Engineer: The target is the NEAT domain of hemin/hemoglobin-binding protein 1 from Listeria monocytogenes: LKDGTYSVDYTVIQGDSDSASMANDYFDKPATVTVNGGKSTVSLQVNHSKWITGLWVEGNAVSVTSKNASSDTRKVSFPVSTLSNPVNAKIKVDIDDDDLNYHHEYQIKLRFDEGSAKAL

The starting antibody Fv is: VH: EVQLVQSGAEVKKPGESLKISCKGSGYTSPDRFIGWVRQMPGKGLEWMGYINLDDSETRYSEKFKVQVTISADKSISTAYLQWSSLKASDTAMYYCARRGESLKLLQVLAVWGQGTLVTVSS VL: DIVMTQTPLSLSVTPGQPASISCRSSQSYVDKNGYTLLHWYLQKPGQSPQLLIYEVSNRFSGVPDRFSGSGSGTDFTLKISRVEAEDVGVYYCMQKVKTLRTFGQGTKVEIK

How does it sit?

Analyst: All structures and binding outcomes here are computed, not measured. Numbering is sequential along each chain, with HC and LC marking the antibody's heavy and light chains; unmarked residues are the target's.

The CDR-H3 loop lays HC L103 against M22, A23, Y26 and Y102, and HC Q107 against W51 and L100. HC R99, LC K96 and LC R101 form salt bridges with D99 in an acidic loop, while CDR-L1 reaches H48, D72, D96 and D97. This is our first baseline.

Engineer: LC N33 hydrogen-bonds to D97. What does LC N33->Q do?

Analyst: Predicted binding is about the same. The longer amide trades that bond for contact with K50 and W51, apparently an even exchange.

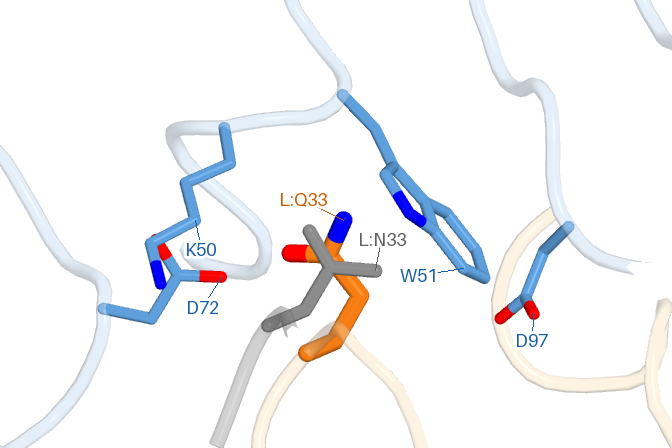
LC N33->Q near K50, W51, D72 and D97, with the old side chain gray, the new one orange and target residues blue. The close-ups each come from a single predicted structure, whose polar contacts are dashed; the text follows the consensus of the predictions, so the two can differ.

Engineer: And LC K98->N, where the CDR-L3 lysine rests against D98?

Analyst: The predicted effect is neutral. Asparagine only grazes D98 and D99, suggesting this positive charge is dispensable.

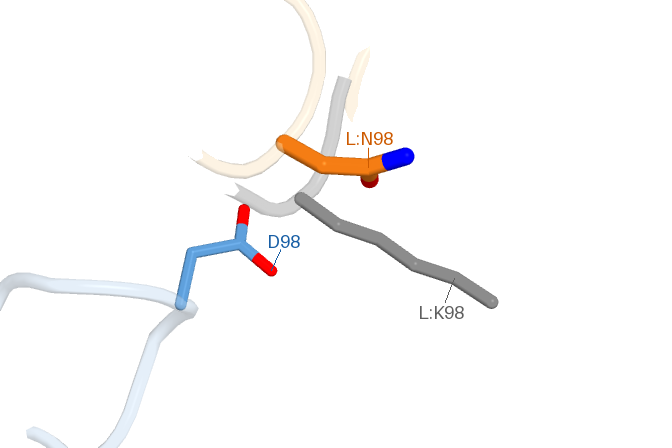
LC K98->N beside D98.

Engineer: What about HC S29->F + LC K98->R? The CDR-H1 serine touches M22, and the lysine D98.

Analyst: Predicted binding holds level. Phenylalanine adds Y102 and Y106, and arginine stays against D98. HC L103 loses contact with M22, A23 and Y102, which may cancel any gain.

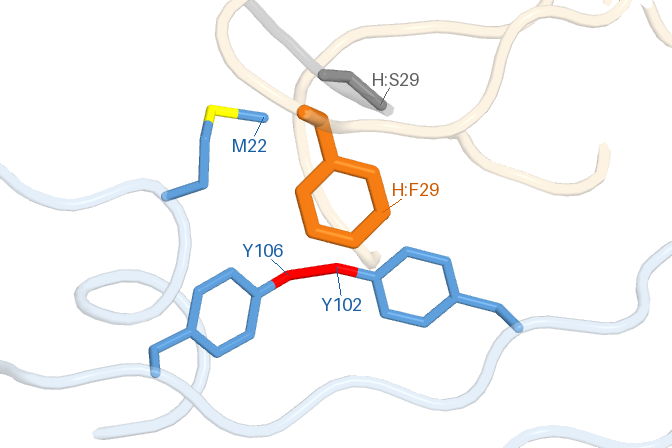
HC S29->F with M22, Y102 and Y106.

Engineer: And HC S29->F alone, replacing that serine beside M22?

Analyst: Again the predicted effect is neutral, so the baseline stays. The ring meets M22, Y102 and Y106 while the CDR-H3 leucines give up contacts there, so they may compete for one surface.

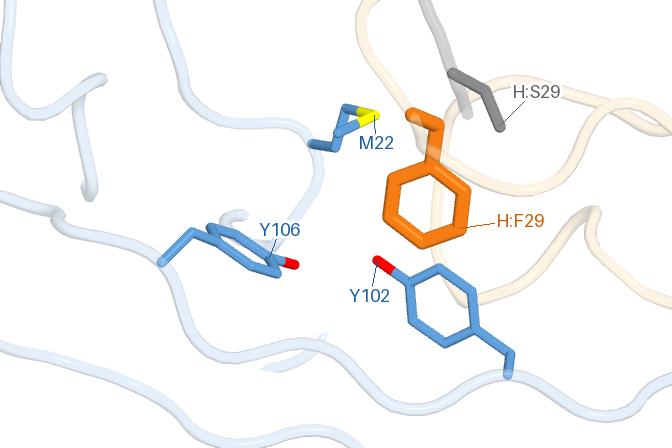
HC S29->F beside M22, Y102 and Y106.

Engineer: What happens with LC N33->Y, replacing the asparagine bonded to D97?

Analyst: Predicted binding is much stronger, and this candidate becomes the baseline. Tyrosine lies against K50, W51, I95, D96 and D97 and hydrogen-bonds to the D96 backbone. Its broad ring and polar tip probably fill this site in a way neither amide can.

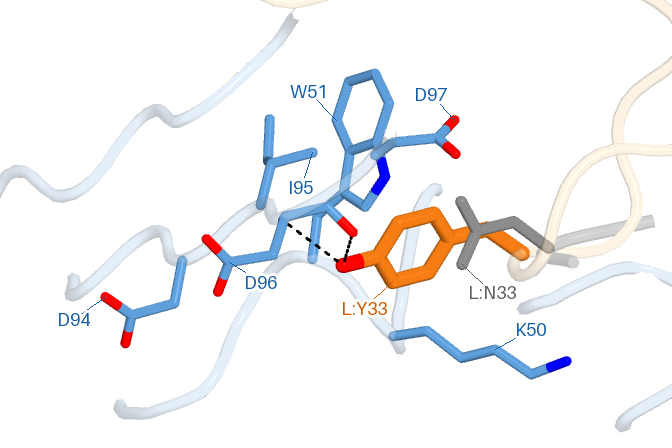
LC N33->Y among K50, W51, I95, D96 and D97.

Engineer: Consider HC S102->G + HC L103->G + HC Q107->R. The serine now bonds to D25, the leucine covers M22, A23, Y26 and Y102, and the glutamine touches W51 and L100 and bonds to D97.

Analyst: There is no real change in predicted binding. The glycines shed most of those contacts, though HC G103 keeps a backbone hydrogen bond to Y26. Arginine retains W51 and L100 and forms a salt bridge with D97. Gains and losses may balance.

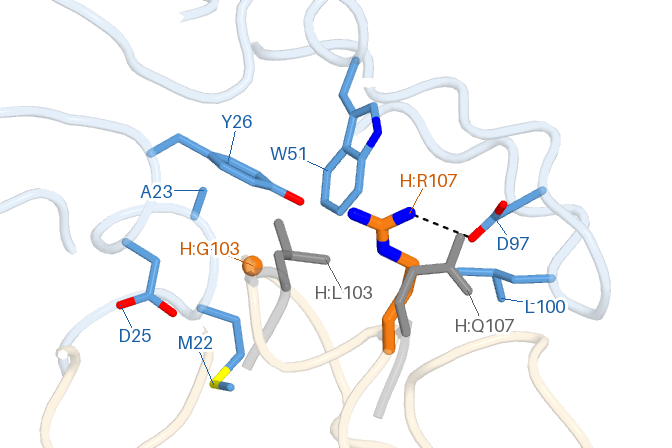
HC L103->G + HC Q107->R with M22, Y26, W51, D97 and L100.

Engineer: How about HC S102->G + LC K98->R, whose old side chains meet D25 and D98 respectively?

Analyst: The predicted effect is negligible. Arginine keeps the D98 contact. Glycine loses the bond to D25, but HC K104 gains one to that residue's backbone, perhaps compensating.

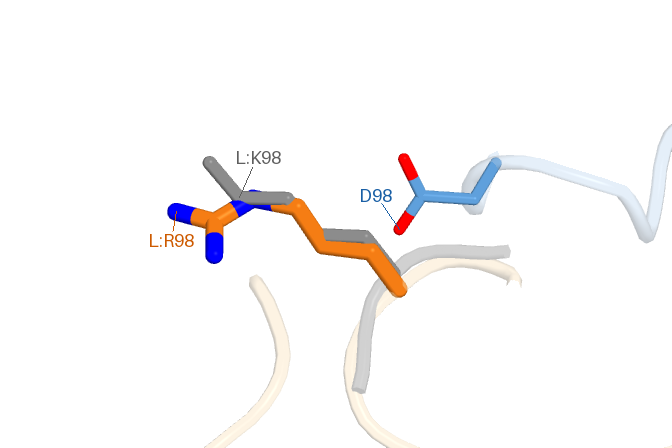
LC K98->R beside D98.

Engineer: Take HC L103->G + LC Y33->N + LC K98->R. These replace the leucine by M22 and Y26, the tyrosine by W51 and I95, and the lysine by D98.

Analyst: Predicted binding is weaker, so the baseline stands. Glycine keeps the Y26 bond, arginine only brushes the acidic loop, and asparagine touches D72 instead of the tyrosine's partners. Losing the ring is the likeliest cause, though this candidate doesn't isolate it.

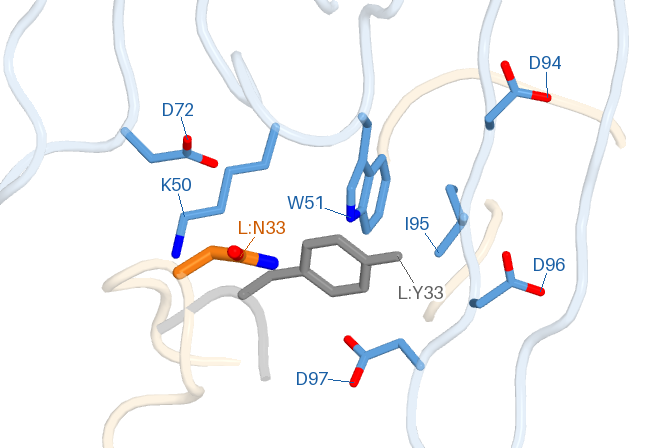
LC Y33->N with K50, W51, D72, I95 and D96.

Engineer: And HC S29->F + HC L103->G + LC K98->R? In this baseline the serine skims M22 and Y102, the leucine covers that same patch, and the lysine meets D98.

Analyst: The predicted effect is slightly positive, and all three edits enter the baseline. Glycine makes backbone hydrogen bonds with M22 and Y26, phenylalanine lightly touches Y102 and Y106, and arginine stays on D98. LC K96 also gains a salt bridge with D97. Removing the leucine may let the backbone approach, but no single edit can take the credit.

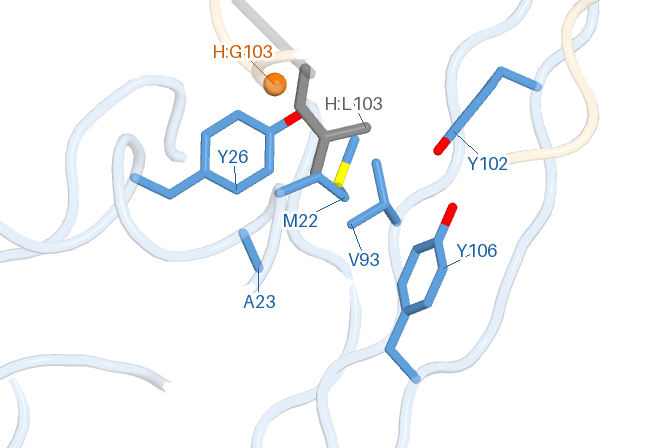
HC L103->G near M22, A23, Y26 and Y102.

Engineer: What does LC Y33->N do alone? The tyrosine contacts K50, W51 and I95 and bonds to the D96 backbone.

Analyst: Predicted binding is far weaker, so tyrosine stays. Asparagine manages only a K50 contact and a bond to D97, and CDR-H3 loses hydrogen bonds to M22, D25 and Y26. The ring therefore seems to help seat both chains.

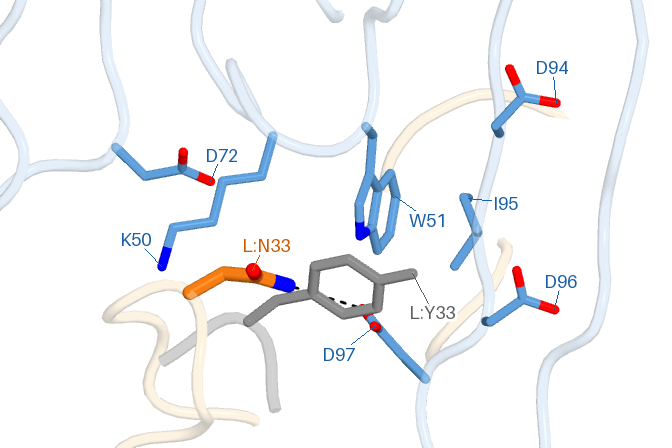
LC Y33->N among K50, W51, I95, D96 and D97.

Engineer: What of HC P30->T + LC Y35->H? The proline touches H104, while the tyrosine touches H48 and bonds to D72.

Analyst: Predicted binding is slightly stronger, and both edits carry forward. Threonine has no steady partner. Histidine keeps H48 and the D72 bond and adds W51, while LC E55 gains a hydrogen bond to H48. The smaller ring may fit better, although the two edits aren't separated.

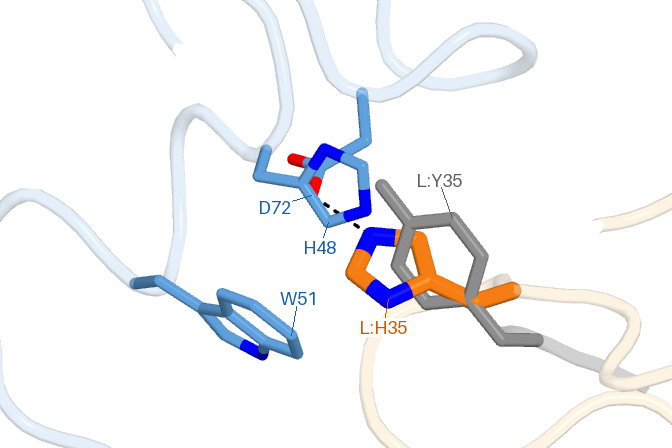
LC Y35->H with H48, W51 and D72.

Engineer: LC K32 hydrogen-bonds to the D96 backbone. How does LC K32->S fare?

Analyst: Predicted binding hardly moves. Serine loses that bond and just grazes D97, so the bond probably contributes little.

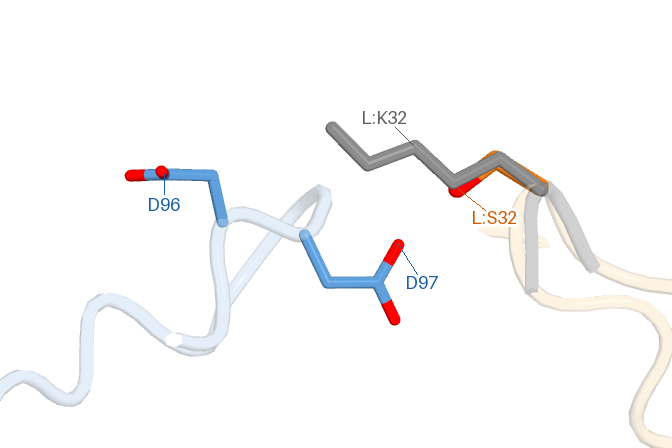
LC K32->S near D96 and D97.

Engineer: And HC F33->N + LC K32->R? The phenylalanine scarcely reaches D99, and the lysine has that D96 bond.

Analyst: The predicted effect is neutral, so neither is kept. Asparagine bonds to the D99 backbone, and arginine keeps the D96 bond while adding salt bridges with D97 and D98. The contacts don't explain the lack of gain.

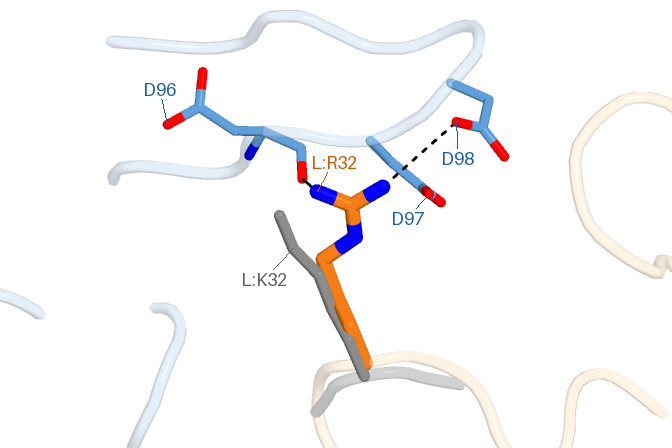
LC K32->R with D96, D97 and D98.

Engineer: LC R98 has a salt bridge with D98 in this baseline. What follows from LC R98->H?

Analyst: Predicted binding is much the same, and arginine stays. Histidine touches D98 and hydrogen-bonds to it, again suggesting a tolerant position.

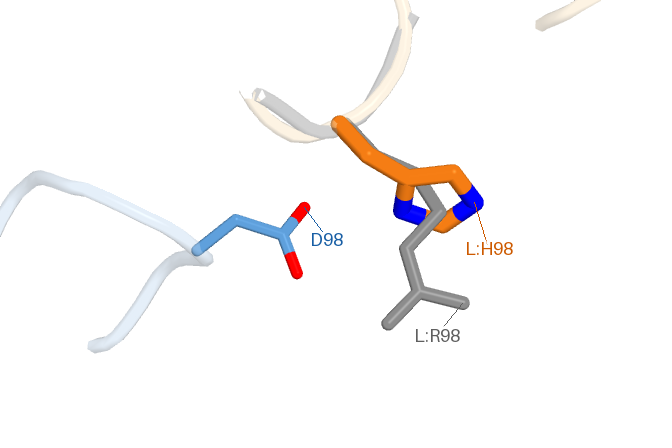
LC R98->H beside D98.

Engineer: What about HC S102->D, where serine hydrogen-bonds to D25?

Analyst: The predicted effect is slightly positive, making this the baseline. Aspartate touches M22 and hydrogen-bonds to Y26, Y102 and Y106, plausibly because a carboxylate suits clustered tyrosine hydroxyls. D25 instead gains a salt bridge with HC K104 and a hydrogen bond with LC Y54.

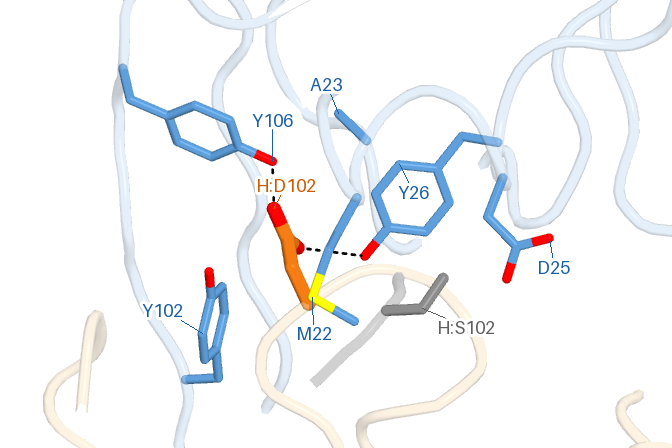
HC S102->D among M22, D25, Y26, Y102 and Y106.

Engineer: Which design is best overall?

Analyst: That latest baseline, with far stronger predicted binding than the start. It carries HC S29->F + HC P30->T + HC S102->D + HC L103->G + LC N33->Y + LC Y35->H + LC K98->R.

Its sequence is: VH: EVQLVQSGAEVKKPGESLKISCKGSGYTFTDRFIGWVRQMPGKGLEWMGYINLDDSETRYSEKFKVQVTISADKSISTAYLQWSSLKASDTAMYYCARRGEDGKLLQVLAVWGQGTLVTVSS VL: DIVMTQTPLSLSVTPGQPASISCRSSQSYVDKYGHTLLHWYLQKPGQSPQLLIYEVSNRFSGVPDRFSGSGSGTDFTLKISRVEAEDVGVYYCMQKVRTLRTFGQGTKVEIK

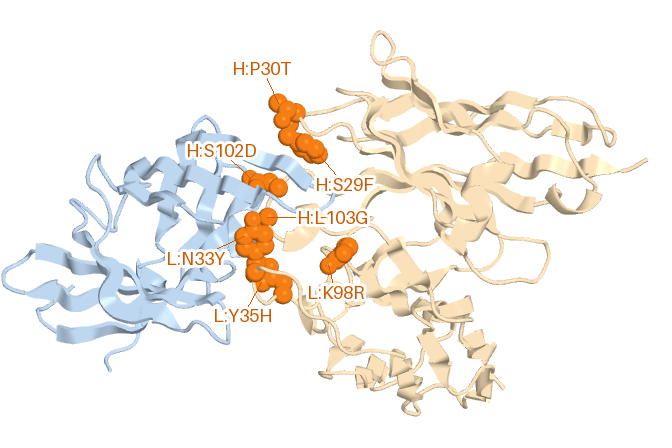
The final complex, with the target pale blue, the binder pale orange and side chains that differ from the start as orange spheres.

Engineer: So what does this target want from a binder?

Analyst: Above all, the predictions favor tyrosine at LC 33, lying against K50, W51 and I95 and bonding to the D96 backbone. They modestly favor aspartate at HC 102, facing the target's tyrosines. Glycine at HC 103 and histidine at LC 35 have support only as parts of combinations. HC R99, LC K96 and LC R101 pair with D99 in both the starting and final designs, though no edit tests them.

The predictions argue against an amide at LC 33, and against expecting gains simply from swapping in arginine near the acidic loop. LC 32 and LC 98 tolerate uncharged residues, and extra salt bridges there need not strengthen predicted binding.